# Substitutions in a minibinder against a gamma-butyrobetaine hydroxylase-like domain

The target was a bacterial gamma-butyrobetaine hydroxylase-like N-terminal domain-containing protein.

Target sequence: MATPRPTEITLHQQSRRLDIAFDDGQRFELPCEYLRVFSPSAEVRGHGPGQEVLQTGQRNVEISAIEPVGVYAVKLVFSDGHDTGLYSWDYLYDLGARQVSNWKSYLARLDQAGASRDVASPSPPKGKGGCSA

Starting binder sequence: NVPPESEMSPRQRRLYRRAKRRFERLRRAGRVPPGAEPGYYESRDGAGAAFSFYLGSTLHMHILWDLD

Co-folded model of the target and the binder:
Amino acid sequence: MATPRPTEITLHQQSRRLDIAFDDGQRFELPCEYLRVFSPSAEVRGHGPGQEVLQTGQRNVEISAIEPVGVYAVKLVFSDGHDTGLYSWDYLYDLGARQVSNWKSYLARLDQAGASRDVASPSPPKGKGGCSA
Amino acid sequence: NVPPESEMSPRQRRLYRRAKRRFERLRRAGRVPPGAEPGYYESRDGAGAAFSFYLGSTLHMHILWDLD
Repeated sequence: MATPRPTEITLHQQSRRLDIAFDDGQRFELPCEYLRVFSPSAEVRGHGPGQEVLQTGQRNVEISAIEPVGVYAVKLVFSDGHDTGLYSWDYLYDLGARQVSNWKSYLARLDQAGASRDVASPSPPKGKGGCSA
Repeated sequence: NVPPESEMSPRQRRLYRRAKRRFERLRRAGRVPPGAEPGYYESRDGAGAAFSFYLGSTLHMHILWDLD
């Protein structure tokens, strides 16, 4: 009914993983790469559905800072300089709950684009993503 | 990040004091590095508060909610 609320967040820099526990008993282990490639920033989401920008070359990204925004979200500052994503608690919960399917979808997008987690590629032109195939 | 306690609402002050007590409990249990000073955070509406500290390279954040 109500959106679960976080009780603990642990950032493991060596493992590049953010762990988050919610008050419904759920706990998620979210790799920094996963959080980065699914950033809610407009830079990643684009200007609407189907406008998402495929993120590449992020295998080793780290979170360098976690900045609370009130008590409803955190800003995650990444080692590549990306700091424009505000992660609400309900978005973090959704990312955790859908982690396996989201990651599988991301890997498929990389494969279809001939892109890599290890090497950054130029962003595709706006409004043309998904035309190949 | 938090105002002086004299400027907090009763709800904010209650939650802030709970957060401080939880941190001290962790310290007494040996789960906090000696001499660590936590960062405290709270919402203006008093609905939530948090504190954080480092243990080595690991950042720990604990979040408390005042659920009426």

All structures and binding outcomes described here came from computation, and none was measured.

## E42I and L67D

The first variant combined E42I, in the binder's first strand, with L67D, in its C-terminal tail. Its predicted affinity was far higher than that of the starting design, so it became the reference, the best design so far and the basis for further substitutions.

L67 had only grazed target R5, whereas D67 formed a salt bridge with it. E42 had brushed target V71, and I42 kept no lasting contact. Next door, binder Y41 gained a hydrogen bond to the backbone of target G70. Either new interaction could have helped, but the two substitutions could not be credited separately.

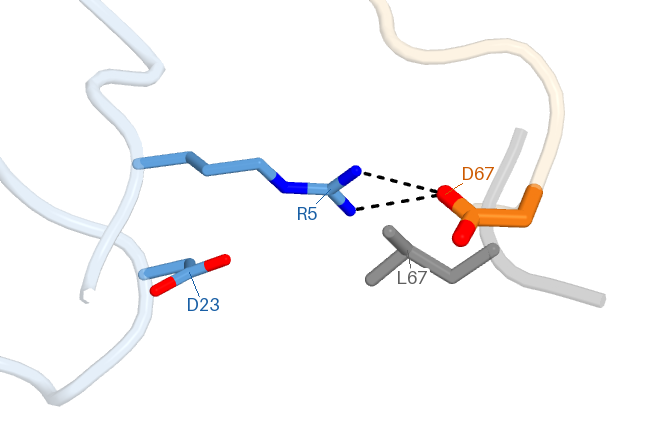
L67D beside target R5 and D23, with the old side chain in gray, the new one in orange and target residues in blue. Each close-up shows one of several predicted models, with close polar atoms joined by dashes; some don't hold up in repeat predictions, and the text doesn't count them.

## Y41Q and L59V

Pairing Y41Q in the first strand with L59V in the third gave a variant far inferior by the score, and the reference stood.

Y41 had rested against target P68 and G70 and hydrogen-bonded to the G70 backbone. Q41 retained only the P68 contact. V59 preserved the backbone hydrogen bond with target L11 and added packing there. Elsewhere, binder S57, M61 and I63 gained contacts with target Q13, P68 and W89, respectively, while binder T58 left target H12. Losing the aromatic ring was a plausible cause, although valine may have contributed.

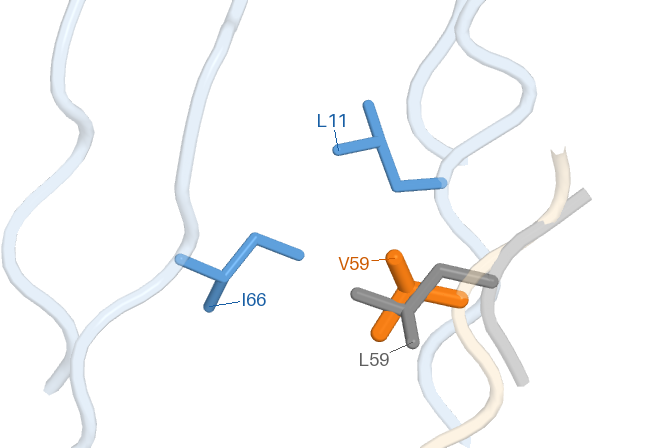
L59V with target L11 and I66.

## L59G and W65A

Two third-strand substitutions, L59G and W65A, together made predicted affinity far lower. Neither was kept.

In the reference, W65 lay against target R5, P6, V71 and W89 and hydrogen-bonded to the P6 backbone, while L59 paired its backbone with target L11. The variant could not be placed reliably on the target, so its contacts were unknown. Alanine lacks the broad indole surface and glycine tends to destabilize strands, so either could have been responsible.

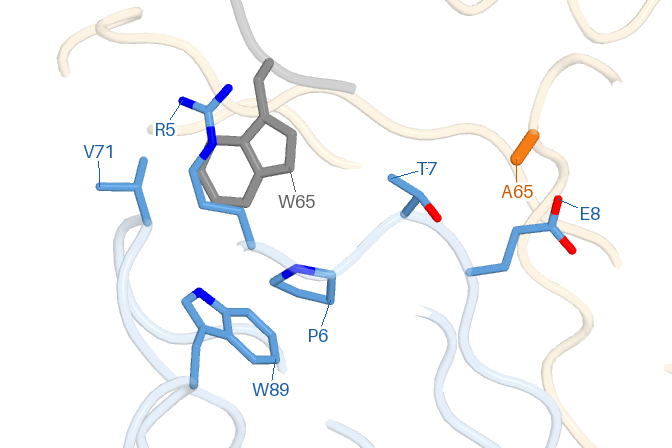
W65A, with the variant laid onto the reference pose, among target R5, P6, T7, E8, V71 and W89.

## G48L

With G48L, in the second strand, the binder was superior by the score. This variant became the reference, carrying E42I and L67D forward as well.

Glycine, having no side chain, had scarcely reached target V71. Leucine packed against that loop residue, and covering its nonpolar surface probably accounted for the gain. Other contacts shifted too: binder M61 met target P68 and binder D68 formed a salt bridge with target R5, while binder T58 and W65 lost their packing against target H12 and V71, respectively.

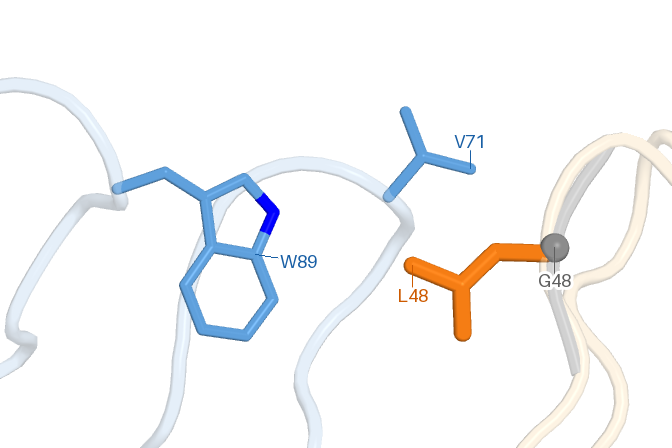
G48L next to target V71 and W89.

## D68Q

Changing the binder's last residue by D68Q left predicted affinity about the same, and the reference was retained.

The salt bridge from D68 to target R5 gave way to glancing contacts with target R5 and D23. That bridge appeared dispensable, perhaps because binder D67 already offered the arginine a negative partner.

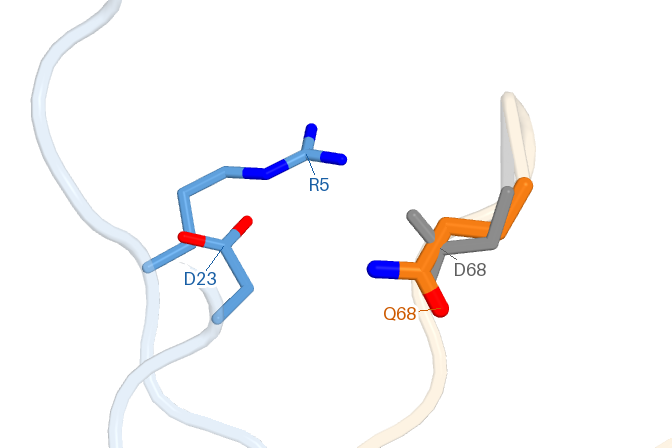
D68Q near target R5 and D23.

## L48Y and Y54L

A variant with L48Y and Y54L, both in the second strand, was inferior by the score and was set aside.

Y48 still lay against target V71 and added a hydrogen bond to the backbone of target G70, but binder M61 lost its contact with target P68. At position 54, a faint contact with target Q13 disappeared. The larger ring at 48 may have disturbed nearby packing, though an effect of Y54L could not be excluded.

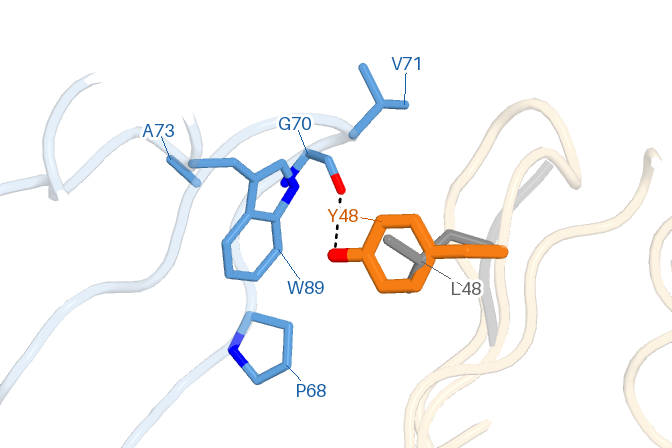
L48Y among target P68, G70, V71, A73 and W89.

## Y54P and S57A

Y54P in the second strand and S57A in the following loop made no appreciable difference by the score, so neither was adopted.

P54 lacked tyrosine's marginal contact with target Q13. A57 kept the backbone hydrogen bond to Q13, which needs no serine hydroxyl, and leaned against target Q14. Binder T58 also regained target H12. Proline usually suits strands poorly, so it was either tolerated here or offset by the added packing.

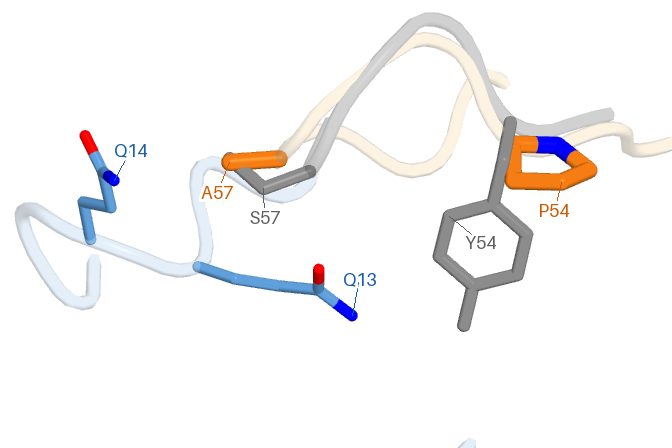
S57A and Y54P alongside target Q13 and Q14.

## Y41M and T58M

Predicted affinity was far lower when Y41M was combined with the third-strand substitution T58M. The reference stayed in place.

M41 still touched target P68 but could not make tyrosine's hydrogen bond to target G70. M58 packed against target T10 and H12, which threonine had only skimmed. Binder H60 gained packing and a hydrogen bond with target T10, and binder S57 reached target Q14. These additions did not rescue the variant. As with Y41Q, suspicion fell on the missing ring, but the pairing left the cause open.

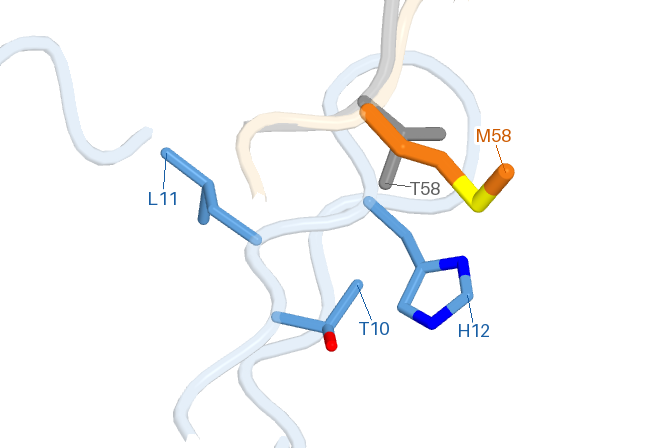
T58M opposite target T10, L11 and H12.

## M61R

M61R, in the middle of the third strand, was inferior by the score, and methionine stayed.

M61 had contacted a nonpolar patch formed by target I9, I66 and P68. Arginine kept the backbone pairing with I9 and the packing against I9 and I66, and it hydrogen-bonded to the I66 backbone, but it lost P68. Binder T58 and W65 regained target H12 and V71. Placing a charge on this greasy patch probably cost more than the new contacts returned.

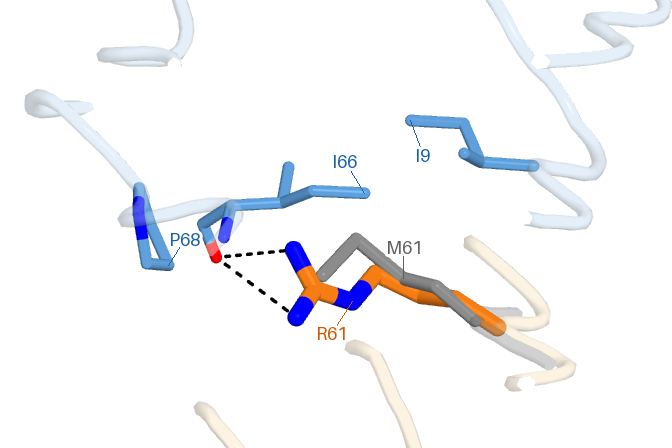
M61R against target I9, I66 and P68.

## D45S

The loop substitution D45S produced essentially unchanged predicted affinity and was not carried forward.

Both side chains merely brushed target V71, which suggested that this position contributed little. The salt bridge between binder D68 and target R5 vanished, again without an evident penalty.

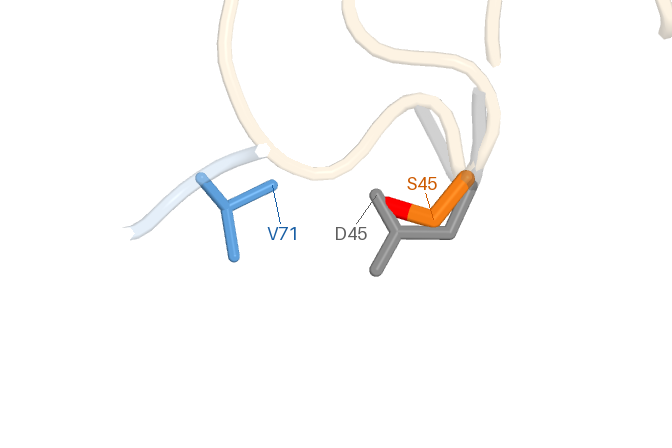
D45S near target V71.

## Y41V

On its own, Y41V gave lower predicted affinity, so the reference kept its tyrosine.

Valine made no persistent contact with the target, giving up both the packing against P68 and the hydrogen bond to G70. This single substitution showed that position 41 mattered in the model. Although valine suits strands, it seemed too short to reach the target's proline.

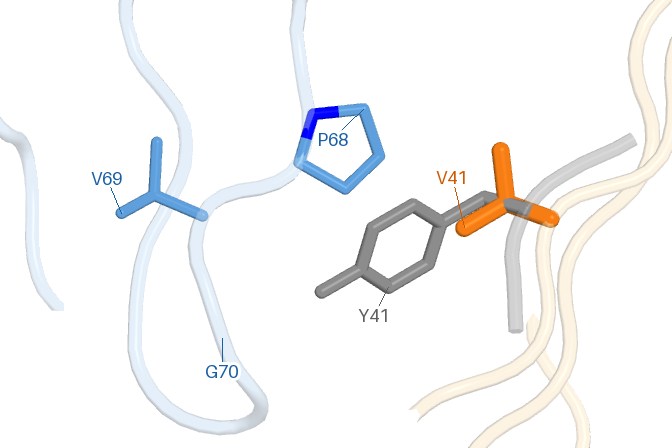
Y41V facing target P68, V69 and G70.

## R44P

The R44P variant, altered in the loop after the first strand, was level with the reference by the score and did not replace it.

Arginine had no stable partner on the target, and proline came only into fleeting contact with target G70. The loop apparently accepted both the lost charge and a stiffer backbone.

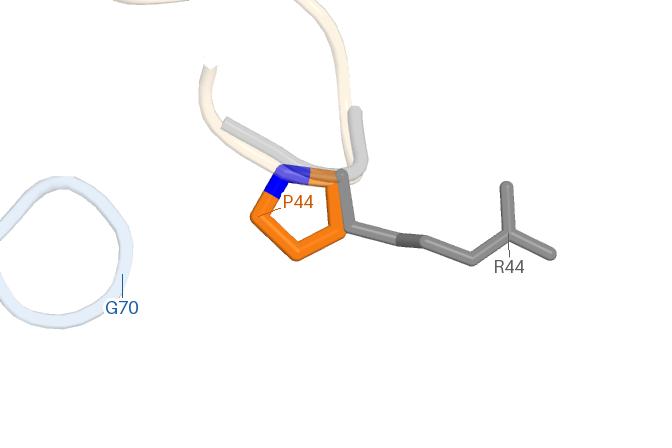
R44P beside target G70.

## L48W

Enlarging the second-strand side chain through L48W made the binder inferior by the score. Leucine was retained.

Where leucine had packed only against target V71, tryptophan also reached target P68 and W89 and hydrogen-bonded to the V71 backbone. Binder D45 settled against V71 too. These richer contacts did not explain the decline, though the bulky ring may have fitted with some strain.

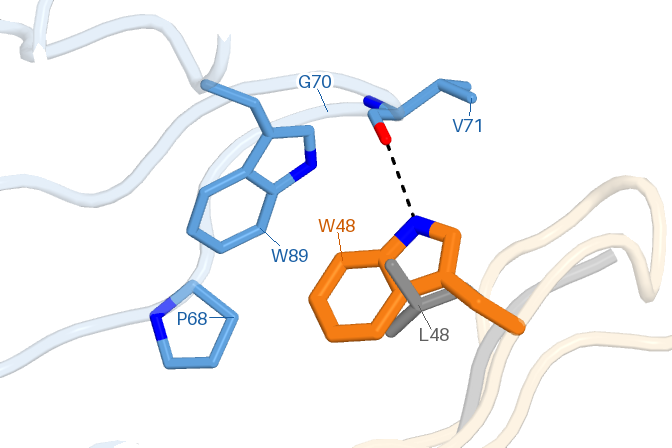
L48W among target P68, G70, V71 and W89.

## S43H and L59F

S43H, in the loop after the first strand, was tried with L59F. Predicted affinity was lower, and both were dropped.

H43 pressed against target G70 and V71, which serine had hardly touched. F59 reproduced leucine's backbone hydrogen bond with target L11 and its packing against target L11 and I66. Binder D68 lost its bridge to target R5, but that loss had been harmless before. The contacts offered no clear explanation.

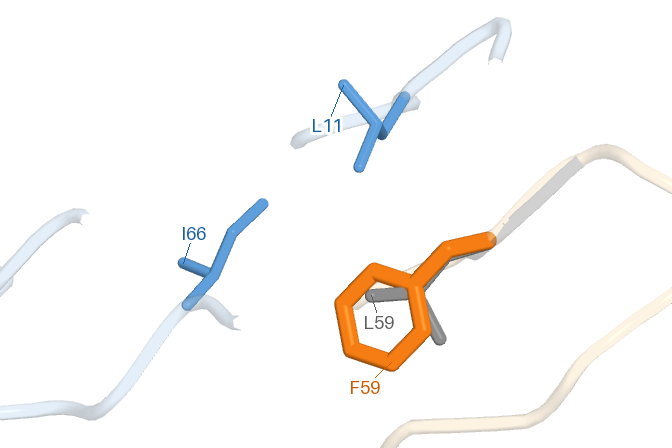
L59F against target L11 and I66.

## L48A

Shortening the side chain with L48A also lowered predicted affinity, leaving the reference as it was.

Alanine still touched target V71, but binder M61, W65 and D68 lost their respective contacts with target P68, W89 and R5. Binder T58 and W65 regained target H12 and V71, so much of the shift seen with G48L was reversed. Since glycine, alanine and tryptophan all trailed leucine, a medium-sized nonpolar side chain seemed the best fit.

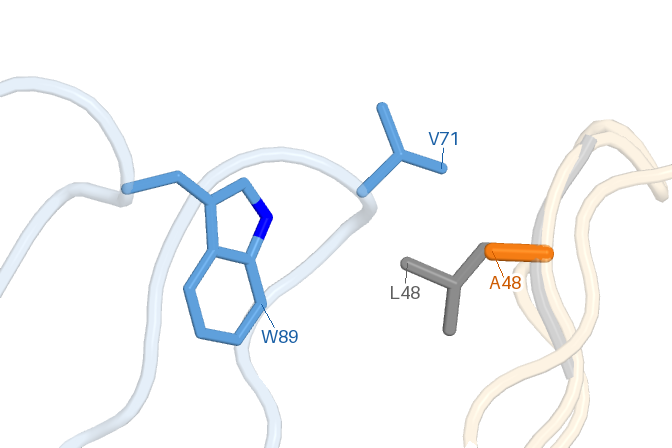
L48A next to target V71 and W89.

## S57D

By the score, the loop substitution S57D was comparable to the reference, and it was not taken up.

Aspartate maintained the backbone hydrogen bond with target Q13 and added both packing and a hydrogen bond with target Q14. Binder D68 lost its bridge to target R5. Polar groups must give up water to bond with each other, which may explain why the new bond brought no net gain.

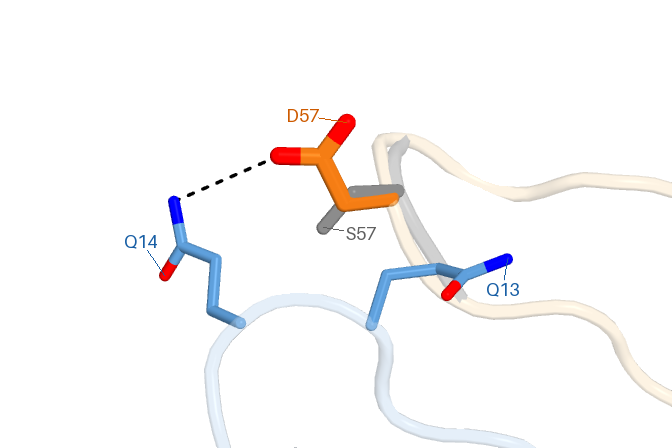
S57D alongside target Q13 and Q14.

## Y41F

Predicted affinity held about steady with Y41F, and the reference remained unchanged.

Phenylalanine preserved the packing against target P68 but, lacking a hydroxyl, lost the hydrogen bond to target G70. Set beside the decline with valine, this suggested that the ring supplied most of tyrosine's value. Aromatic faces commonly stack well against proline.

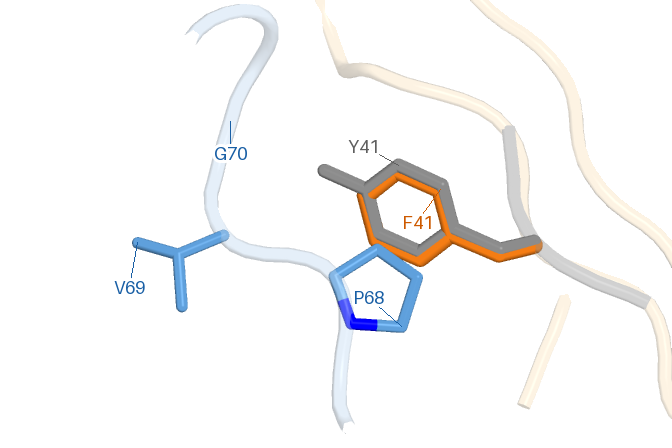
Y41F facing target P68, V69 and G70.

## L59D and D67S

The combination of L59D and D67S was far inferior by the score and was discarded.

D59 lost the backbone hydrogen bond with target L11 and the packing against target L11 and I66, touching target Q13 instead. S67 had no lasting contact, and binder D68 also let go of target R5, leaving that arginine without either salt bridge. Both a charge at a nonpolar strand position and the release of the tail were plausible causes.

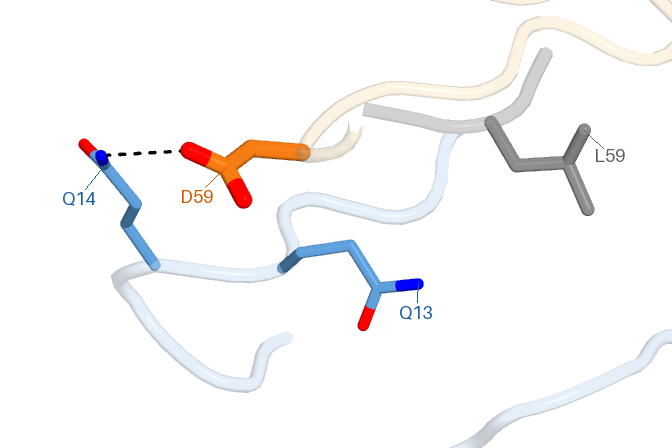
L59D, with the reference binder laid onto the variant's pose, near target Q13 and Q14.

## R22K and L59Y

Together, R22K in the first helix and L59Y left predicted affinity much as it was. Neither entered the reference.

K22 lost arginine's salt bridge with target E8. Y59 kept the backbone hydrogen bond with target L11 and the packing against target L11 and I66. Unless the two effects cancelled, the bridge was dispensable and position 59 could hold a ring. That hinted that S43H had contributed to the decline of the variant containing L59F.

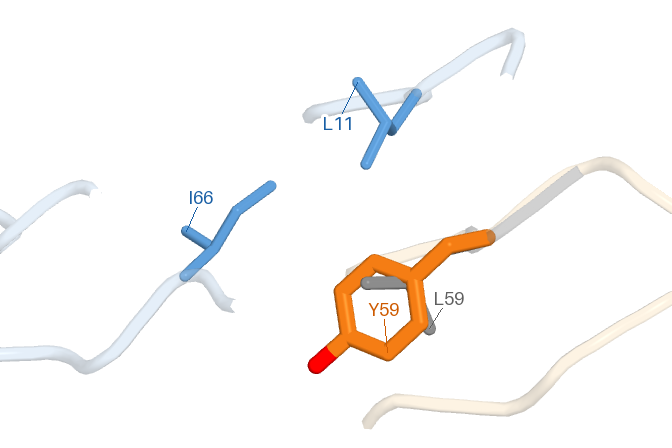
L59Y against target L11 and I66.

## The final design: E42I, G48L and L67D

The best design overall carried E42I, G48L and L67D. Its predicted affinity was far higher than that of the start, and its interface was modelled with confidence.

Final binder sequence: NVPPESEMSPRQRRLYRRAKRRFERLRRAGRVPPGAEPGYYISRDGALAAFSFYLGSTLHMHILWDDD

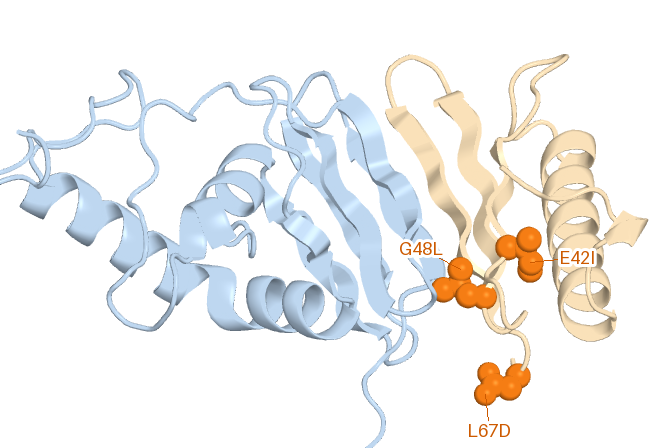
The whole final complex, with the target in pale blue, the binder in pale orange and the side chains changed by E42I, G48L and L67D as orange spheres.

## What the predictions favored

The predictions favored a binder strand paired with a target strand, with backbone hydrogen bonds from binder I63, M61 and L59 to target T7, I9 and L11, extended by loop residue S57 to target Q13. Substantial nonpolar side chains lined this binder strand. Methionine outperformed arginine at 61, and leucine suited 59, where tyrosine also seemed acceptable. Binder W65 covered target R5, P6 and W89, although its contribution was never isolated.

Beside the strand, the favored binder had an aromatic ring at 41, tyrosine or phenylalanine, against target P68, and a leucine at 48 against target V71. An acidic tail complemented target R5, and binder D67 appeared sufficient without D68. Binder loop positions 44, 45 and 57 tolerated the substitutions tried.

The predictions disfavored valine at 41, arginine at 61, and much smaller or larger side chains at 48. Paired substitutions that removed the ring at 41 or 65, or put glycine or aspartate at 59, fared especially poorly. Extra contacts alone did not reliably raise predicted affinity, and matching each side chain's size and polarity to the facing surface appeared to matter more.